# Nanobody edits against the FAD assembly factor SdhE

The site on SdhE posed a problem of mixed chemistry: a binder had to cover aromatic and aliphatic side chains while accommodating nearby glutamates and polar loops. All structures and binding effects here were computational predictions, with no experimental measurements behind them.

Target, SdhE from Alphaproteobacteria: MTGNNPQVETEEPIENWRKRLTFRAWHRGTREMDLLMGSFAEKYIGGFDRTDLAFFEEILMNNDPDVYDWISGRKEPSAEISSKVLDLLLAHRFVEGGK

Starting nanobody (VHH): QVQLVESGGGLVQPGGSLRLSCAASGFISSIYVFAWFRQAPGKEREGVSWLFIRLRVRTYVDSVKDRFTISRHNANNTVYLQMNMLKPEDTAIYYCAAGSKFGGSYRTLLFDYWGQGTQVTVSS

Modelled complex:
């Protein structure tokens, strides 16, 4: 890291950013959230540009109960200009146990 | 509530520069992202640049990368868009937008607040 000085604004290499977020997605702390977020990252992160990655990182900074409530349909995000990343996450499917 | 007021638009020749300002007031501490959008005549509104505050990340649509710079004065909560090497294709109404995390639920993908827009015209 070239430092934490705001005026440097040095961009992390995009592949390093993808790897870091993929790791965070897989390490949520419950099996269900690991599989959901990790499989999502594996499927889509290679196609994310830097804006997508920033939005994905902001999602990952939410606590798991809130994210889970959005995905499970217990809460709706407000109907606003949505990002590609949230739309993809809300539509994402996975199968635990290989079925 | 947050209020956003843009200024700095105008007429400029190709190759010229403008700096747009977005003065933010109200519950600024709830804002996690500032953005600039633009809407050209007959086109859909598109994102131009984003400033993610806590991530300290700035991103740009490819067409303005290396020509536009988003920045923020922390002390006065003003967000700027420095636009250099302007082209006729940059002609649009430019909007400042902000996304909030207020209310205990973190809403990372929504732009809750919008300015009324400022016109930028690059004539050739």

Residues were numbered sequentially along each chain, not by an antibody scheme. Each mutant was compared with the parent sequence, the best design up to that point.

## 1. V57A/F111Y

The predicted effect of V57A/F111Y on binding was strongly detrimental. In the parent sequence, V57 of CDR2 had touched target W17, and F111 of CDR3 had rested against target F55. The mutant could not be placed reliably. Either the shorter alanine or the added hydroxyl could have spoiled a nonpolar contact.

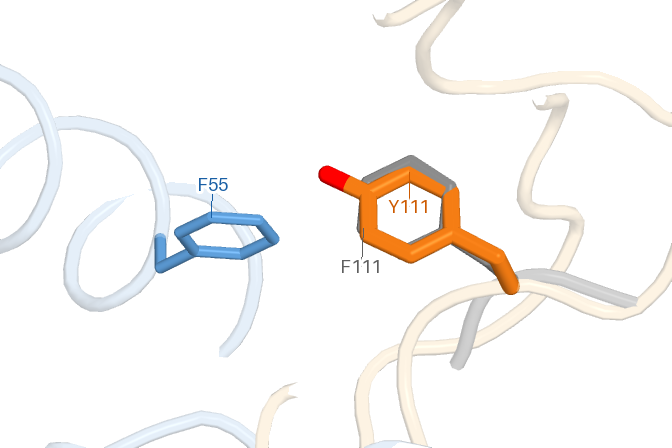
F111Y on the parent's pose near target F55, with the old side chain gray, the new one orange and target residues blue. In every panel, a dashed line is a polar contact in that particular model; only those that persist from model to model count as bonds in the text.

## 2. F52G/T59G

The grip of the F52G/T59G mutant was predicted to loosen greatly. In CDR2, F52 had covered target A54, F55 and E58, while T59 had met target R50 and hydrogen-bonded to T51. The glycines removed both side chains and probably made the loop floppier. No dependable pose remained.

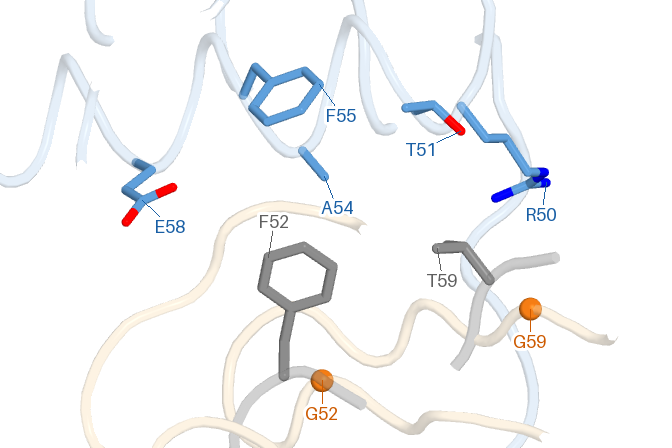
F52G/T59G with target R50, T51, A54, F55 and E58.

## 3. F52Y

With F52Y applied, predicted binding was sharply reduced. The only addition was a hydroxyl on the ring covering target A54, F55 and E58, yet the pose became uncertain. The site may have lacked room or a partner for that group.

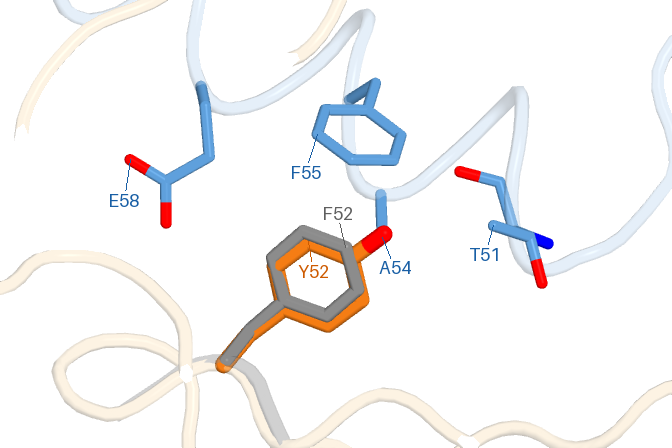
F52Y on the parent's pose, near target T51, A54, F55 and E58.

## 4. Y106N/R107T

For Y106N/R107T, the computed effect on binding was favorable, and both CDR3 edits were carried forward. Y106 had leaned on target N62, whereas asparagine found no steady partner. R107 had grazed target E76, and threonine only grazed W70.

The nanobody shifted, bringing its F102 against target W70 and its L110 against F55 and S83, while its L109 left F55, I59 and L86. The gain probably came from this reseating, though neither edit was tested alone.

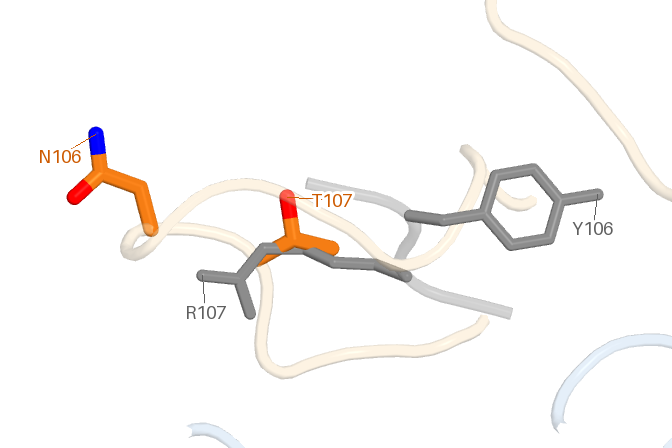
Y106N/R107T, with the old binder laid onto the new pose and no target residue close enough to draw.

## 5. F111Y

F111Y was predicted to bind far more loosely than the parent sequence, with no trustworthy pose. Binder F111 had by then lain against both target F55 and I81, where a hydroxyl would plausibly have lost its water without compensation. This edit alone might therefore have accounted for mutant 1, leaving the role of V57A open.

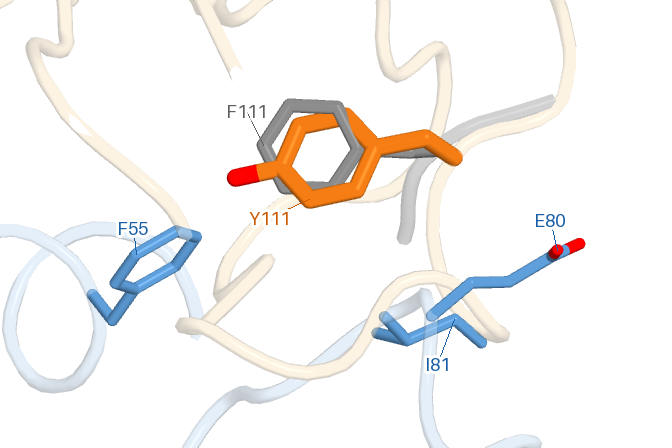
F111Y on the parent's pose, near target F55, E80 and I81.

## 6. G104D/L110A

The modelled effect of G104D/L110A was severely detrimental, and the complex lost its defined arrangement. In CDR3, G104 had made no lasting contact, while L110 had reached target F55, S83 and L86. Aspartate might have restricted the loop or added unwelcome charge, and alanine offered less surface, but the two effects could not be separated.

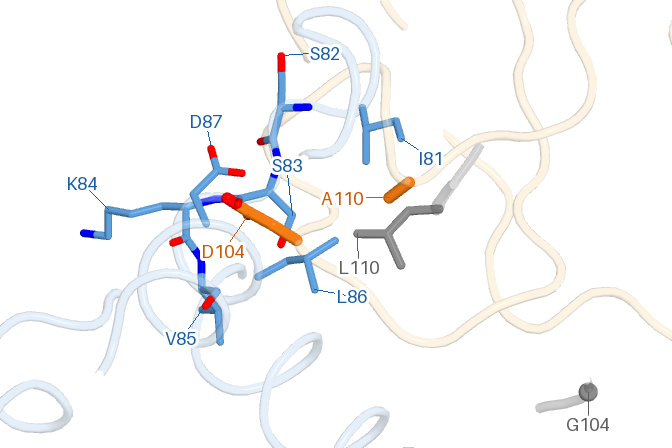
G104D/L110A on the parent's pose, near target I81, S83 and L86.

## 7. N106V/L110A/F111Y

The expected grip of N106V/L110A/F111Y loosened drastically, and no placement was convincing. Binder N106 had lacked a steady partner, whereas L110 and F111 had shared target F55. Since F111Y had been very damaging alone, this mutant said little about the other two edits.

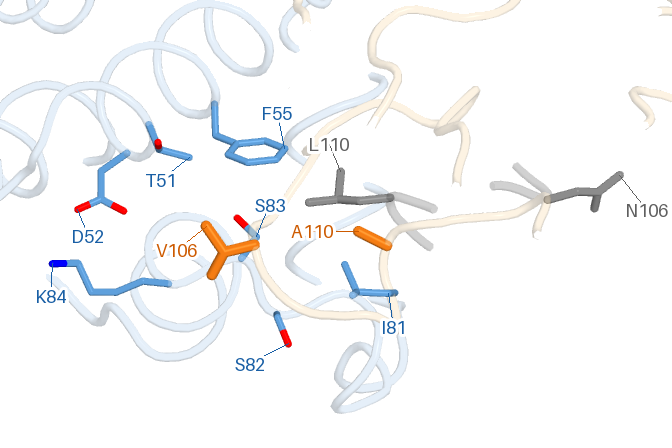
N106V and L110A on the parent's pose, near target F55, I81, S82 and S83.

## 8. F52L

With F52L applied, computed binding fell steeply. Leucine kept the position hydrophobic but replaced the flat ring that had met target A54 and F55, and the pose became unreliable. Together with F52Y, this suggested a need for the particular shape of phenylalanine.

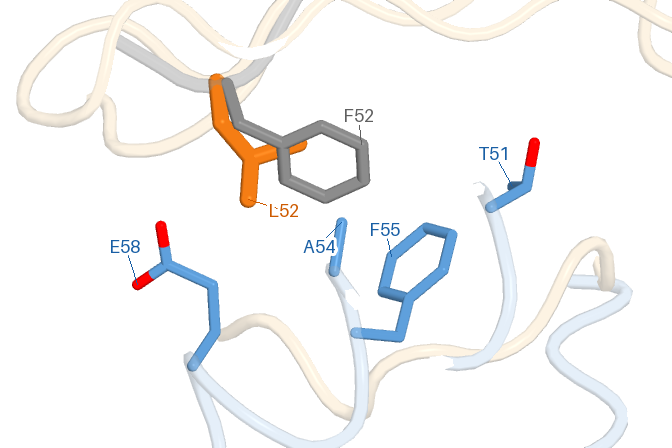
F52L on the parent's pose, near target T51, A54, F55 and E58.

## 9. Y32F/S105D/T107P

For Y32F/S105D/T107P, the predicted effect was favorable, and all three edits entered the parent sequence. The pose shifted, but F32 in CDR1 kept the tyrosine's contacts with target F55 and E58. In CDR3, S105 had brushed target R74, and aspartate had no stable partner.

P107 settled against target W70, which threonine had only skimmed. Proline often stacks well on tryptophan and stiffens loops, so it may have helped, although its contribution was not isolated.

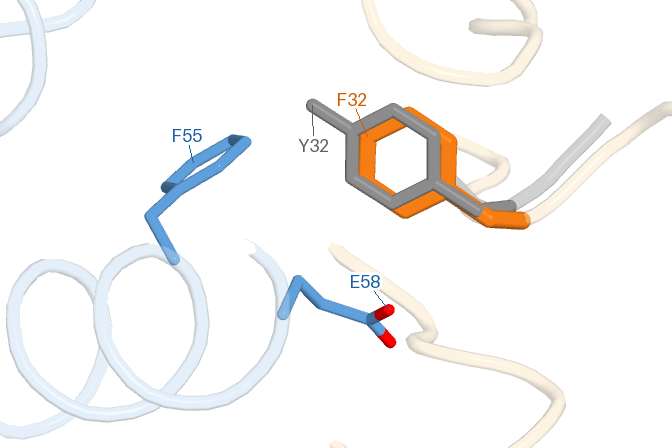
Y32F with target F55 and E58.

## 10. L109S/L110S

L109S/L110S was predicted to bind more loosely than the parent sequence. Binder L109 had lightly touched target S78 and I81, and L110 had contacted F55 and S83. Both new serines formed hydrogen bonds with target S82, and S110 still touched F55.

However, the pose moved, parting binder F102 from target E58 and I59, and binder P107 from W70. The new bonds apparently did not repay that lost packing.

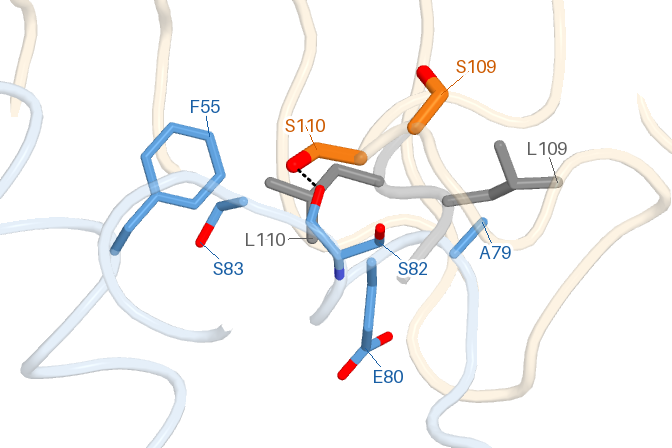
L109S/L110S near target F55, S82 and S83, with the old binder laid onto the new pose.

## 11. L110A

The computed effect of L110A was about neutral, and the parent sequence stayed unchanged. Alanine touched target S82 in place of the leucine's F55 and S83. As the pose adjusted, binder L109 gained target I59 and binder F111 lost I81. Leucine thus seemed dispensable here, which cast suspicion on G104D in mutant 6, although that mutant had a different parent.

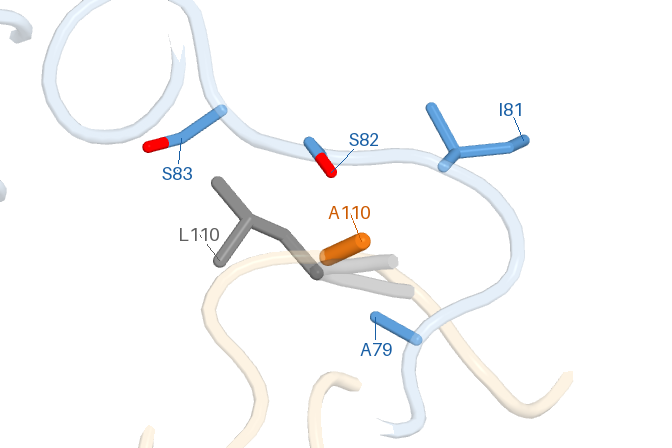
L110A near target I81, S82 and S83, with the old binder laid onto the new pose.

## 12. F102A/L110A

The modelled grip of F102A/L110A tightened, and both edits were kept. In CDR3, F102 had spanned target E58, I59 and W70, of which alanine retained only W70. A110 gave up the leucine's contacts and skimmed target S78, I81 and S82, while binder F111 lost I81 in the shifted pose.

Because L110A alone had been neutral, the comparison pointed to F102A, at least in this pairing. The contacts themselves did not explain the gain.

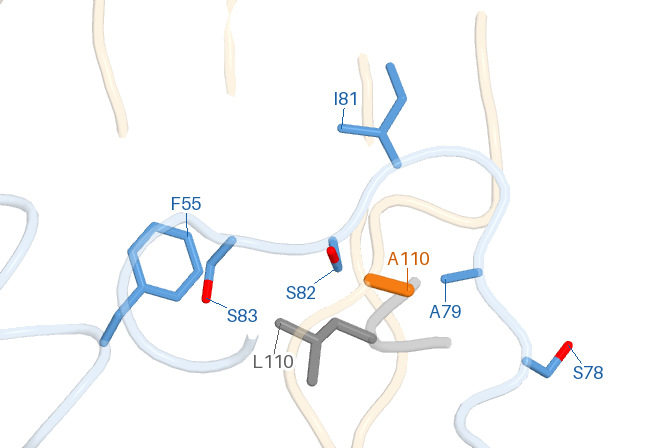
L110A with target F55, S78, I81, S82 and S83.

## 13. L109G

With L109G applied, predicted binding was enhanced, and the mutant became the parent sequence. Leucine had rested against target I59. Glycine instead used its backbone to hydrogen-bond with both the backbone and side chain of target S83. Elsewhere, binder N106 gained hydrogen bonds to target S78, and binder V33 reached F55.

Glycine's small size and flexibility probably let CDR3 approach the target loop closely, in a way that leucine, or serine in mutant 10, had not.

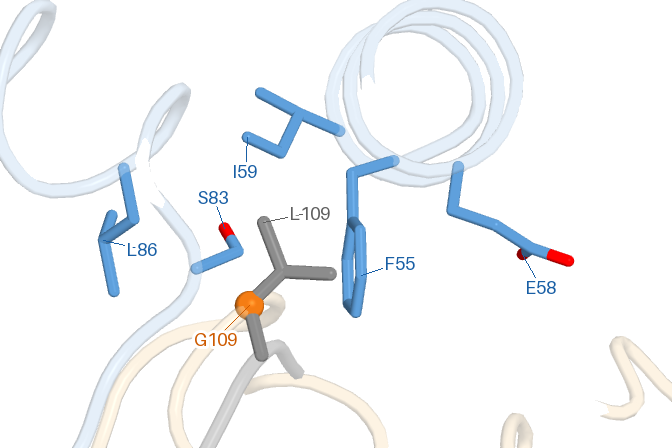
L109G with target F55, E58, I59, S83 and L86.

## 14. F32Y/N106Y/F111M

For F32Y/N106Y/F111M, the expected effect was highly unfavorable, with no credible pose. Binder F32 had contacted target F55 and E58, N106 had hydrogen-bonded to S78 and A79, and F111 had fitted against F55, I81 and S82.

Earlier parents had accommodated tyrosine at both 32 and 106, but the loop had since resettled. Losing the asparagine's bonds or the ring at 111 were both plausible causes.

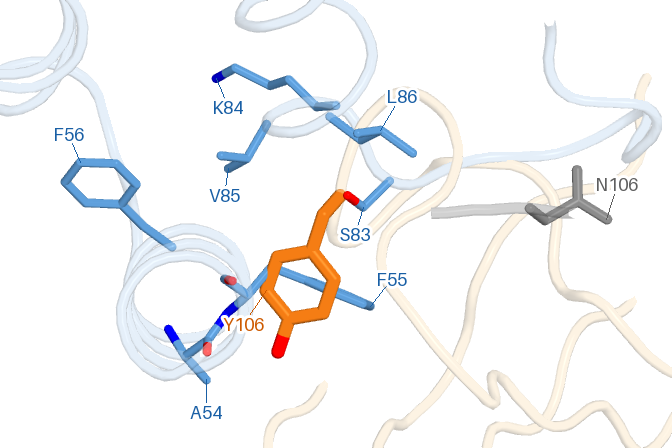
N106Y on the parent's pose, near target F55, S83 and L86.

## 15. A102K/N106L/P107D

A102K/N106L/P107D was predicted to bind far more weakly than the parent sequence and could not be positioned with confidence. Binder A102 had touched target N62, and P107 had nestled among target W70, P77 and L86. Lysine added bulk and charge, leucine lacked the hydrogen-bonding amide of N106, and aspartate put charge at a nonpolar contact. Any of these might have been responsible.

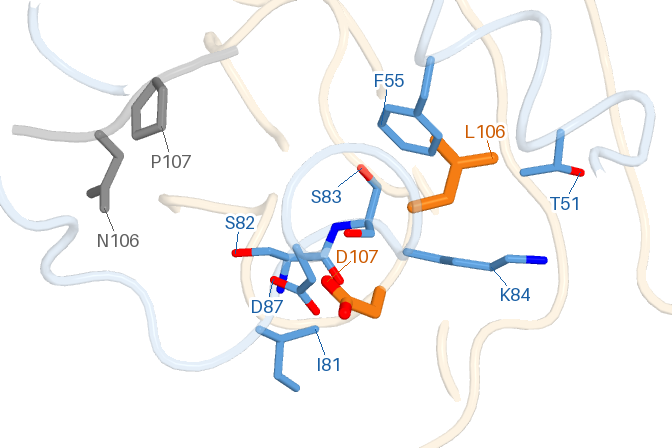
N106L/P107D on the parent's pose, near target F55, I81, S82 and S83.

## 16. R54N/F111M

The predicted effect of R54N/F111M was strongly detrimental, and the binding geometry was again uncertain. R54 in CDR2 had formed a salt bridge with target E58 and lain along M61. Asparagine was shorter and uncharged, while methionine at 111 replaced the ring beside target F55 and I81 with a flexible chain. Their shares of the loss remained unknown.

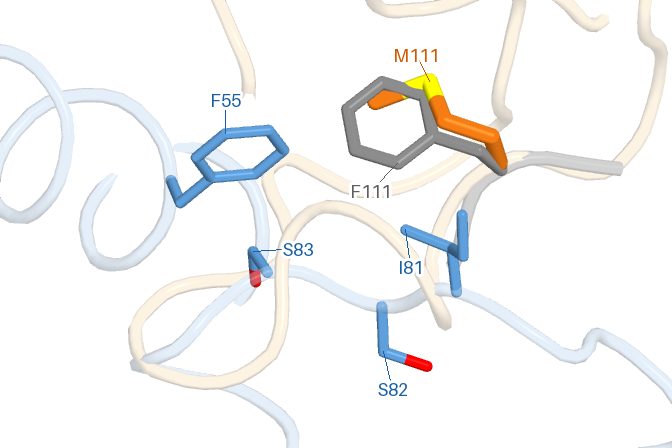
F111M on the parent's pose, near target F55, I81, S82 and S83.

## What the predictions favored

The best design was mutant 13, carrying Y32F/F102A/S105D/Y106N/R107P/L109G/L110A. It had a confidently modelled interface and was predicted to bind far better than the starting nanobody.

Final sequence: QVQLVESGGGLVQPGGSLRLSCAASGFISSIFVFAWFRQAPGKEREGVSWLFIRLRVRTYVDSVKDRFTISRHNANNTVYLQMNMLKPEDTAIYYCAAGSKAGGDNPTGAFDYWGQGTQVTVSS

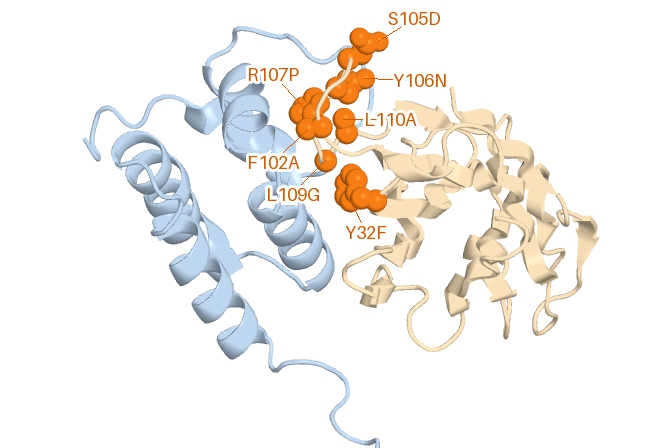
The final complex, with the target pale blue, the binder pale orange and side chains differing from the start as orange spheres.

The predictions favored a hydrophobic collar around target F55, formed by binder F32, V33, W50, F52 and F111. Phenylalanine at 52 and 111 had the firmest support from single edits. Framework residues F37, R45 and W114 joined F111 around target I81. Binder R54 supplied a positive charge for target E58, and T59 a hydrogen bond to target T51, though neither was tested alone.

In CDR3, the models preferred compact residues: alanine at 102 and 110, proline at 107 against target W70, asparagine at 106 bonding to target S78 and A79, and glycine at 109 pairing with target S83. They argued against tyrosine at 52 or 111, leucine at 52, and hydrogen bonds gained at the expense of packing. More tentatively, they disfavored combinations that removed the salt bridge or put charge at binder positions 102, 104 and 107.